# Fitting a nanobody to endoribonuclease L-PSP

How do you grip a surface where greasy side chains, charges and bare backbone lie side by side? Covering the greasy parts pays, but every polar group stripped of water needs a new partner. That is the problem at this site on our target, endoribonuclease L-PSP from Pseudomonadota.

Here is the target: MNTIPLPQGNYRPAKRHADIIYTAGMTPRREGVLIQHGPVANDVPLSEYREAVMLACANAIAAAHSLLMPDEIVADVLSMTVFIASRSDFTAHAQLADYASDYLLERYGSAGIGARAAVGVISLPGSSPVEIQLVVAAGKASP

And here is our starting nanobody: QVQLQESGGGLVQAGGSLRLSCAASGNSSRLATMGWYRQAPGKEREFVAAITLDGLTNYADSVKGRFTISRDNAKNTVYLQMNSLKPEDTAVYYCASLLGGYWGQGTQVTVSS

This is the structural model for those sequences.
Amino acid sequence: MNTIPLPQGNYRPAKRHADIIYTAGMTPRREGVLIQHGPVANDVPLSEYREAVMLACANAIAAAHSLLMPDEIVADVLSMTVFIASRSDFTAHAQLADYASDYLLERYGSAGIGARAAVGVISLPGSSPVEIQLVVAAGKASP
Amino acid sequence: QVQLQESGGGLVQAGGSLRLSCAASGNSSRLATMGWYRQAPGKEREFVAAITLDGLTNYADSVKGRFTISRDNAKNTVYLQMNSLKPEDTAVYYCASLLGGYWGQGTQVTVSS
């Protein structure tokens, strides 16, 4: 079931200007509930966070999708910022963010791979382990 | 290489239903967003519906509420359930890979009054 992610405060899930859509930062919520709580631990295999990272990315895509015209697709992922709640000695930001990049690559090919930042933060809303914000371009489906 | 094969078209009375299927081969990102287009005689091909790999959907206004697109990712198959059919729905229906630009051969749907 495809639903627009509900905002957790006073903001929009996404906002559109021309063909460019900016999403809010999305946490790994399923039906309003975080599937995992952070911070990301140094002594836990990164793979235990894979589902959360993928879900945060999927929620950002769903938010962008909600602003498409009927005959449009997400044609290009221009920018992805991955915020990671972590300790100061965590150093695997890029590896964790790659779960989101791989998710986008599977769905959009090279168009899913845009500019990226993966950064550590002290905390995220609701004790989320990750938060993902996208900037995408809408385009008409081929032909 | 992607190949798309539609089935399930036919003749149906107005108010009736049909279910179209699109079997896809090729396991690539080009199959992630799939959809249906249709072309009536003398008209341009028009968008009907699309579905992403995660199940996000779009519909043309003319079919919203009557048609439902779905997919079975294990079978690489996309479906179009068409209810409350009208003579205006008469067309050749094409399955498409929206990111990849691939098309099926089409299946005829004819709705008689």

Numbering runs sequentially along each chain, without an antibody scheme. Nothing here is measured: structures and binding effects alike are computational predictions.

At the outset, the binder's CDR1 and CDR2 loops meet target Arg107, and CDR2 also reaches target His65 and Pro70. CDR3 lies against target Ile73, Tyr108 and Ala141. Every swap is made in the binder, and we compare each mutant with the current lead, the best design so far.

## 1. Ala32→Phe

We begin in CDR1, where Ala32 rests against target Arg107. It is through Ala32→Phe that we modify the binder, and its predicted affinity falls sharply.

The ring lies against target Tyr108 and Gly109 instead, the binder shifts, and its Leu53 loses target Glu106. Probably the original pose has no room for so large a group.

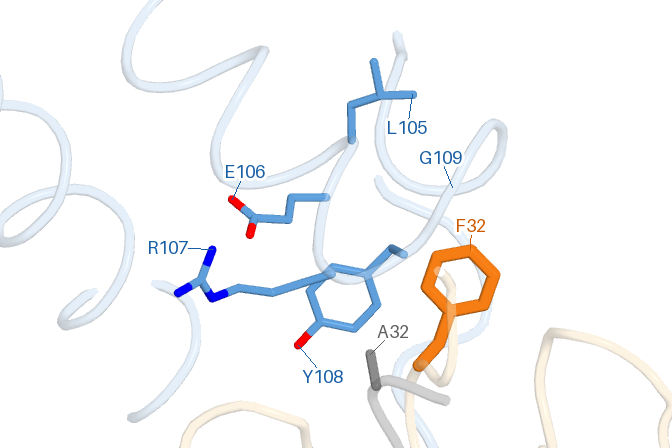
Ala32→Phe, with the old side chain gray, the new one orange, and target residues including Arg107, Tyr108 and Gly109 blue. These views use one predicted model apiece and draw its polar contacts as dashes; the text goes by what most predictions agree on, which may be fewer bonds.

## 2. Asn58→Gln

In CDR2, Asn58 touches target Pro70 and hydrogen-bonds to its backbone and to target His65. The Asn58→Gln swap greatly reduces predicted affinity.

No reliable pose emerges. Glutamine offers the same amide one carbon farther out, which suggests that reach matters here.

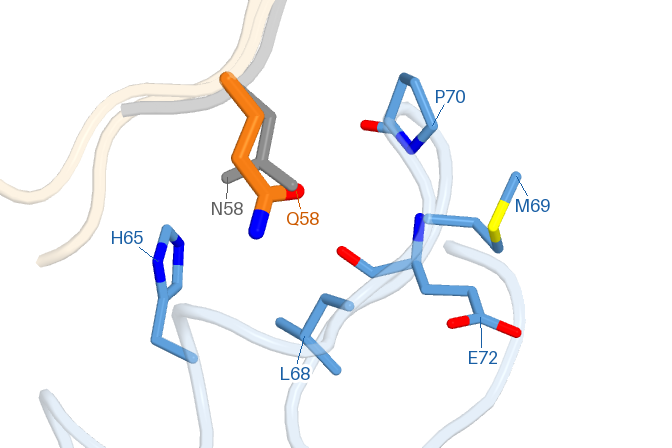
Asn58→Gln, overlaid on the lead's pose near target His65 and Pro70.

## 3. Leu56→Ile

Nearby, binder Leu56 sits against target Ala62 and His65. The change is Leu56→Ile. The predicted hold on the target: much looser.

The mutant cannot be placed with confidence. The two side chains are equal in size, so branching next to the backbone may be what spoils the fit.

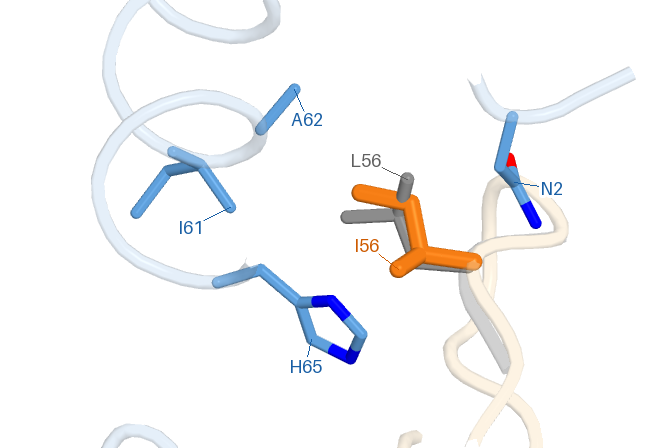
Leu56→Ile, overlaid on the lead's pose near target Ala62 and His65.

## 4. Gly55→Phe

Gly55, also in CDR2, has no lasting contact with the target. We modify it through Gly55→Phe, and predicted affinity holds about steady.

The new residue's backbone hydrogen-bonds to target Asn2, but the ring apparently finds little to cover. We do not carry it forward.

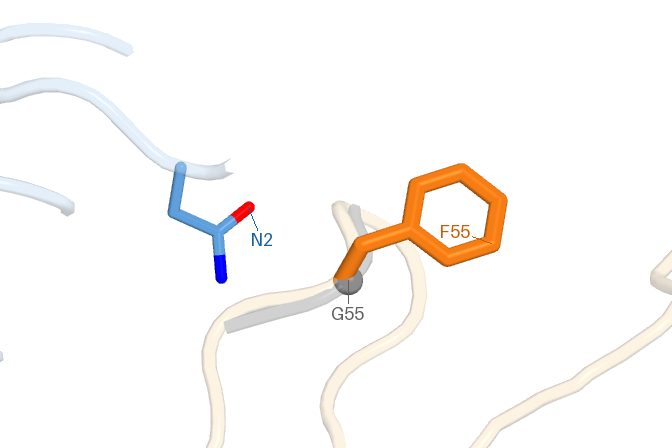
Gly55→Phe beside target Asn2.

## 5. Leu56→Tyr

Back to binder Leu56 and its target partners, Ala62 and His65. The Leu56→Tyr swap strongly reduces computed affinity.

We get no trustworthy pose. Together with isoleucine, this suggests a spot that suits leucine's particular shape, which a broad ring cannot copy.

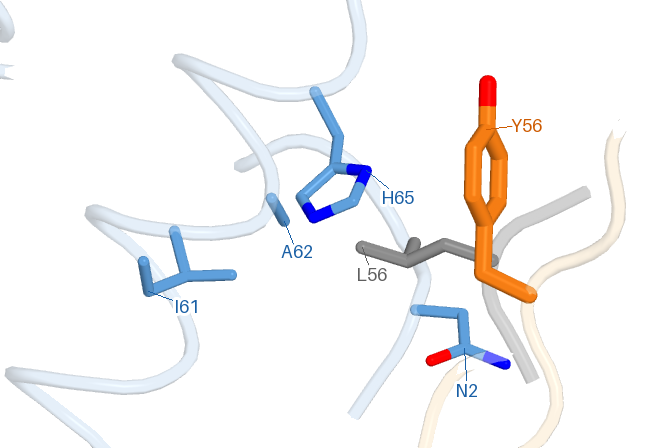
Leu56→Tyr beside target Ala62 and His65.

## 6. Asn58→Ile

Binder Asn58, remember, hydrogen-bonds to target His65 and the Pro70 backbone. The change is Asn58→Ile. The expected grip: far looser.

The binding geometry becomes uncertain. Isoleucine's side chain cannot form hydrogen bonds, so it would probably leave those polar groups unpartnered.

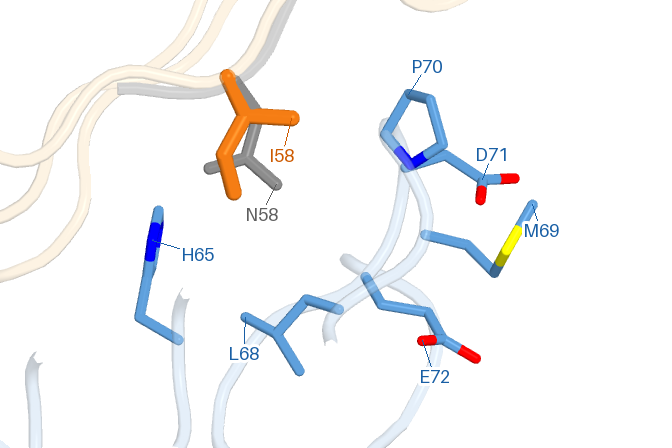
Asn58→Ile, overlaid on the lead's pose near target His65 and Pro70.

## 7. Leu99→Tyr

Over in CDR3, Leu99 nestles against target Ile73 and Tyr108. Through Leu99→Tyr we alter the binder, and its modelled affinity falls steeply.

Yet tyrosine keeps both contacts and adds a hydrogen bond to the backbone of target Val74. Binder Arg30 also gains a salt bridge with target Glu106, and binder Phe47 reaches target Ala141. These contacts do not explain the loss.

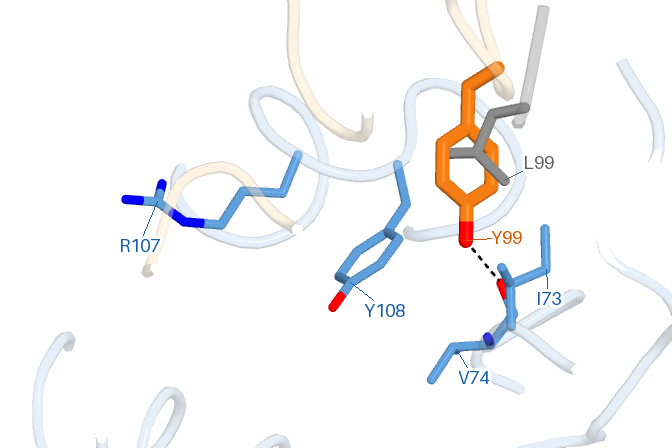
Leu99→Tyr among target Ile73, Val74 and Tyr108.

## 8. Asn58→Arg

Now a long, charged side chain replaces the binder amide that meets target His65 and Pro70. The Asn58→Arg swap severely reduces predicted affinity.

No convincing complex appears. Arginine has hydrogen-bond donors to spare, but they likely overshoot the groups that asparagine reaches.

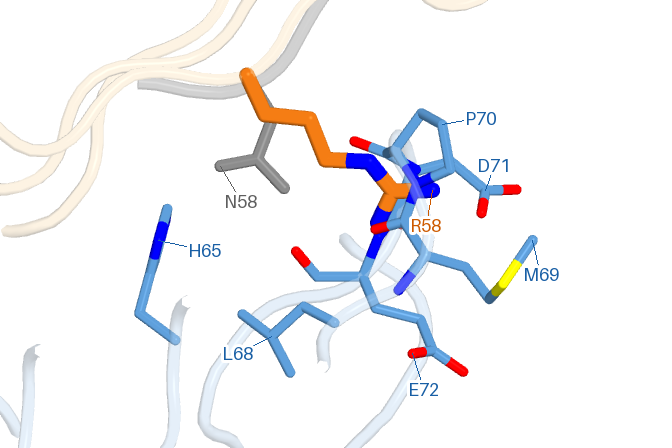
Asn58→Arg, overlaid on the lead's pose near target His65, Pro70 and Glu72.

## 9. Ser29→Phe

Ser29 of CDR1 only grazes target Leu105, Glu106, Arg107 and Gly109. The change is Ser29→Phe. The computed hold: much looser.

The pose is left in doubt. A residue that makes little contact may still lie too close to the target to grow.

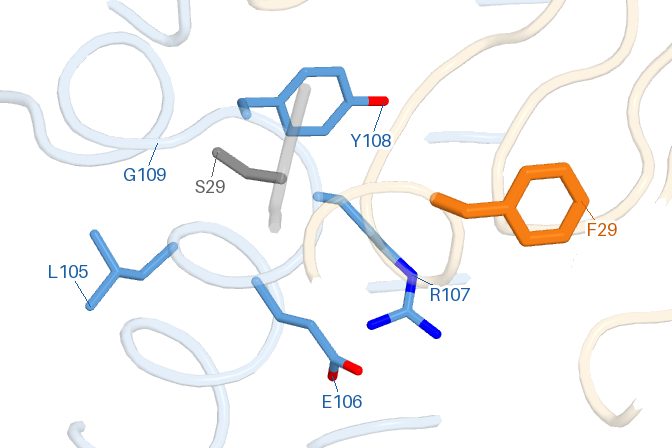
Ser29→Phe, overlaid on the lead's pose near target Leu105 through Gly109.

## 10. Asn58→Trp

Next, tryptophan takes the place of binder Asn58, beside target His65 and Pro70. With the binder modified through Asn58→Trp, predicted affinity falls a long way.

There is no dependable pose to inspect. The bulky indole probably shares the difficulty of glutamine, isoleucine and arginine: none reproduces a short, precisely placed amide.

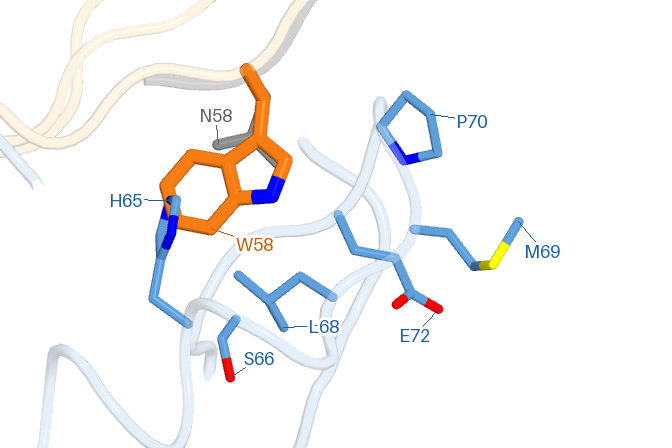
Asn58→Trp, overlaid on the lead's pose near target His65, Met69 and Pro70.

## 11. Leu53→Pro

Leu53 in CDR2 leans on target Glu106 and Arg107. The Leu53→Pro swap reduces predicted affinity.

Proline keeps only Arg107. Binder Ala32 loses target Arg107 and binder Leu99 loses target Tyr108, although binder Leu98 picks up target Pro143. Charged side chains have greasy stems, and leucine plausibly covers them better than short, rigid proline.

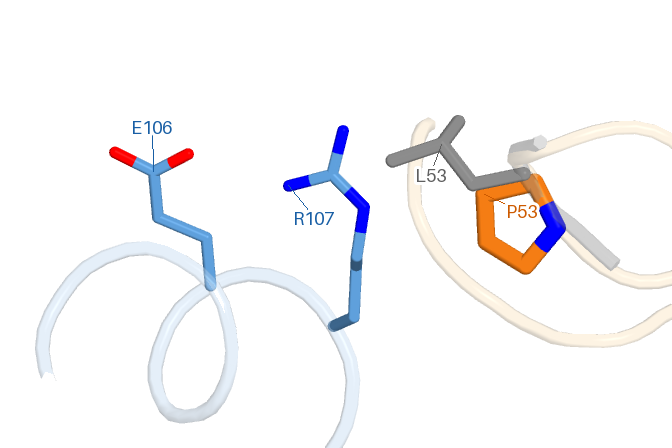
Leu53→Pro beside target Glu106 and Arg107.

## 12. Arg30→Asp, Leu99→Arg and Tyr102→Leu

Binder Arg30 and Tyr102 have no consistent target partner, while Leu99 touches target Ile73 and Tyr108. The changes are Arg30→Asp, Leu99→Arg and Tyr102→Leu. The predicted hold: tighter. This mutant replaces the starting design as the current lead.

Arg99 lies along target Tyr108 and hydrogen-bonds to the backbones of target Val74 and Tyr108. Binder Asp30 and Leu102 make no regular contact, and binder Asn58 loses its bond to the backbone of target Pro70. Arginine's flexible stem and donor-rich tip may suit this mixed patch, but with three swaps together we cannot assign the credit.

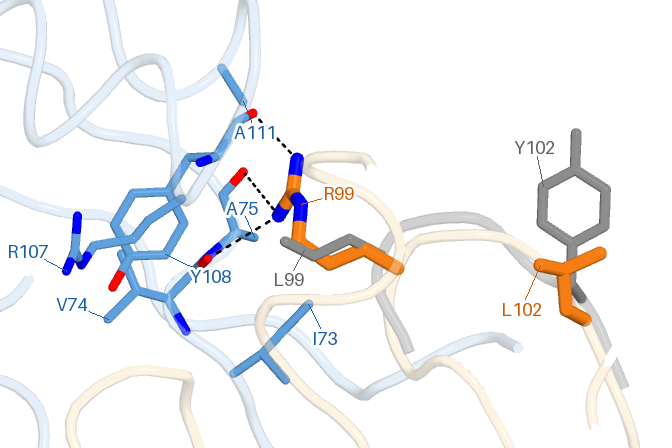
Leu99→Arg and Tyr102→Leu, with target Ile73, Val74 and Tyr108.

## 13. Leu98→Ile

In the current lead, CDR3's Leu98 touches target Ile73 and Ala141 and shares a backbone-to-backbone hydrogen bond with target Ser142. The Leu98→Ile swap enhances predicted affinity, and we keep it.

Isoleucine itself retains only Ala141, and binder Arg99 lets go of target Val74. But look at the framework: Tyr37 now hydrogen-bonds to the backbone of target Ala141, and Phe47 touches that same residue. Binder Asp54 also settles against target Arg107. The benefit may come from how the neighbors seat themselves.

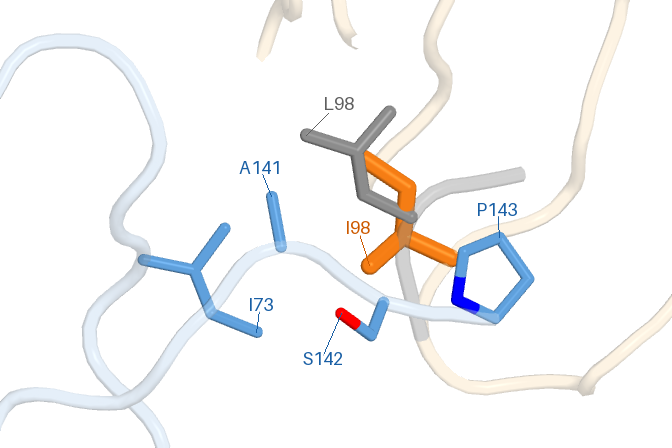
Leu98→Ile among target Ile73, Ala141, Ser142 and Pro143.

## 14. Ala32→Glu

Binder Ala32 still touches the target's positively charged Arg107. It is through Ala32→Glu that we now modify the binder, and its expected affinity falls sharply.

No credible pose results, despite the opposite charges. As with phenylalanine, lack of space is the likely trouble.

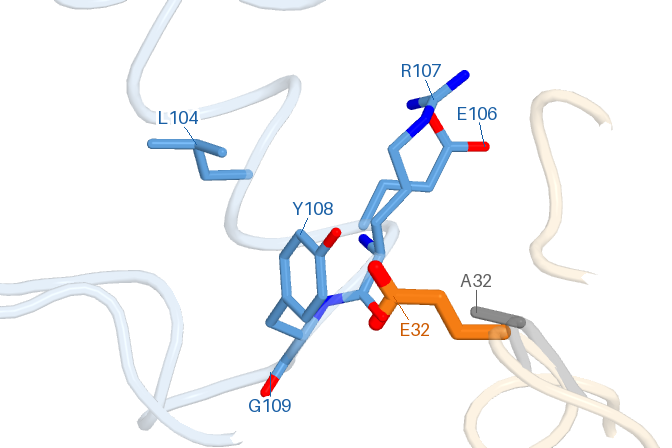
Ala32→Glu, overlaid on the lead's pose near target Glu106, Arg107 and Tyr108.

## 15. Gly101→Ile

Gly101 in CDR3 just brushes target Pro143. The Gly101→Ile swap greatly reduces modelled affinity.

The binder's placement becomes unreliable. Isoleucine may crowd the target's tail, or the loop may need a bend that glycine makes easily.

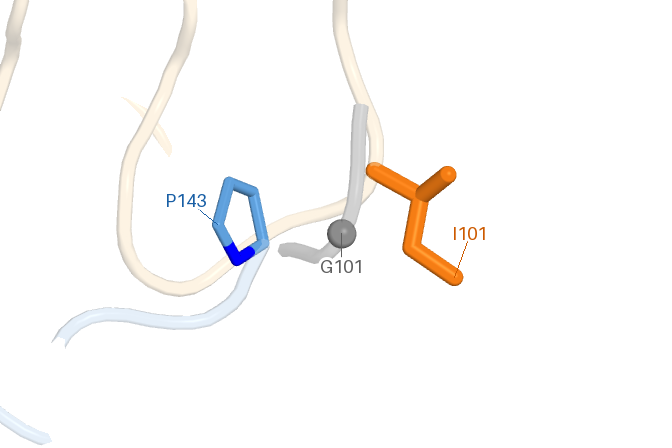
Gly101→Ile beside target Pro143.

## 16. Thr33→Asp

Thr33 in CDR1 makes only glancing contact with target Ile73. The change is Thr33→Asp. The computed grip: tighter, so this swap joins the current lead.

Asp33 now rests against Ile73. Binder Arg99 trades its hydrogen bond to the target backbone at Tyr108 for one at Val74, and binder Asp54 loses its close packing with target Arg107. An acid is an odd partner for isoleucine, so perhaps it acts indirectly, by helping to orient Arg99.

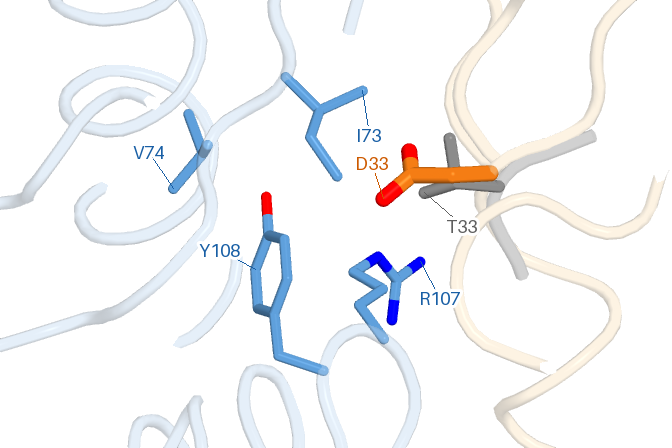
Thr33→Asp among target Ile73, Val74, Arg107 and Tyr108.

## 17. Ser29→His, Leu56→Asn and Arg99→Met

Binder Ser29 skims the target around Glu106, and binder Leu56 touches target Asn2, Ala62 and His65. Binder Arg99 lies on target Tyr108 and bonds to the target backbone at Val74 and Ala75. Through Ser29→His, Leu56→Asn and Arg99→Met we modify all three, and predicted affinity falls steeply.

No pose can be trusted. Added bulk at 29, lost greasy contact at 56 and lost donors at 99 could each contribute, and we cannot separate them.

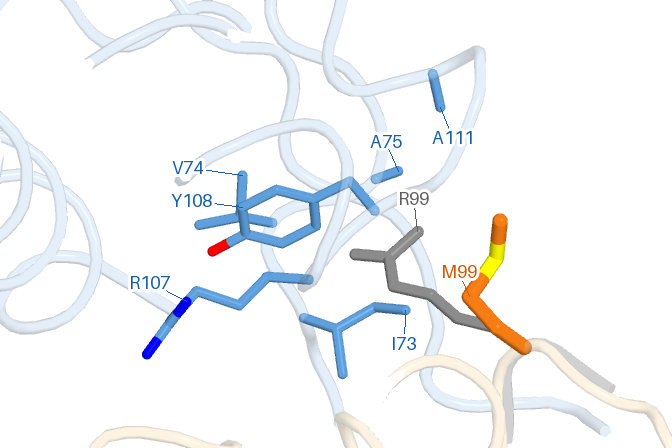
Arg99→Met, overlaid on the lead's pose near target Val74, Ala75 and Tyr108.

## 18. Asp33→His

Binder Asp33 sits against target Ile73. The Asp33→His swap reduces predicted affinity, so aspartate stays.

Histidine touches both Ile73 and Tyr108 on the target, while binder Arg99 switches its bond from the backbone of target Val74 back to that of Tyr108. This reversal fits the idea that aspartate helps position the arginine, without proving it.

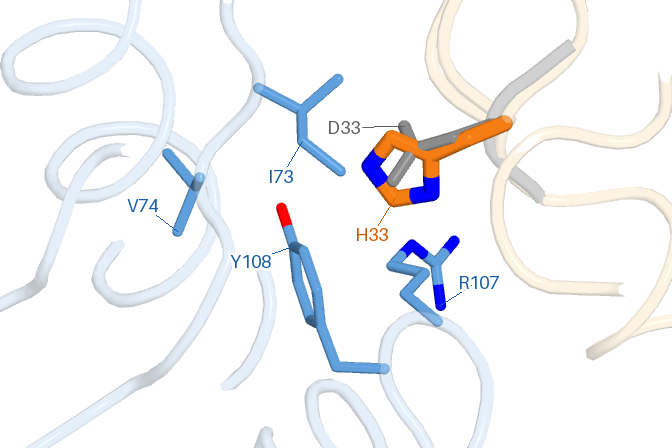
Asp33→His among target Ile73, Val74 and Tyr108.

## What this target asks of a binder

Our best design is mutant 16, carrying Arg30→Asp, Thr33→Asp, Leu98→Ile, Leu99→Arg and Tyr102→Leu. It is predicted to bind far better than the start, with a confidently modelled interface.

Here is its sequence: QVQLQESGGGLVQAGGSLRLSCAASGNSSDLADMGWYRQAPGKEREFVAAITLDGLTNYADSVKGRFTISRDNAKNTVYLQMNSLKPEDTAVYYCASIRGGLWGQGTQVTVSS

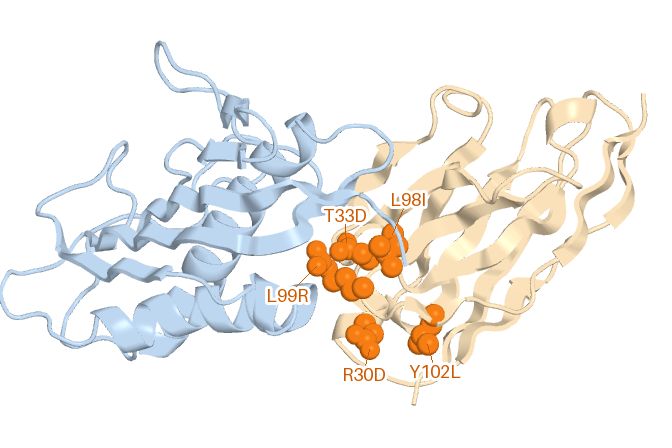
The whole final complex, target pale blue and binder pale orange, with side chains that differ from the start as orange spheres.

Around target Arg107, the predictions favor a small alanine at binder position 32 and a leucine at 53. Binder Asp54, never varied, adds a salt bridge to Arg107 and a hydrogen bond to target Tyr103. They favor leucine at 56, against target Asn2, Ala62 and His65, and a short amide at 58, which in the final model bonds to the target backbone at Met69, Pro70 and Glu72.

Around target Ile73, they favor aspartate at binder position 33 and isoleucine at 98, both of which touch it in the final model. Arginine at 99, favored as part of a triple swap, covers target Tyr108 and bonds to the target backbone at Val74 and Ala75. Binder Tyr37, Phe47, Ala96 and Trp103, also never varied, meet the target's tail at Ala141 and Pro143.

And what should we avoid? The predictions argue against bulk at binder positions 29, 32 and 101, proline at 53, histidine at 33, tyrosine at 99, and even close chemical relatives at 56 and 58. On this surface, they favor side chains of just the length and shape to fit, with polar tips that meet the exposed backbone.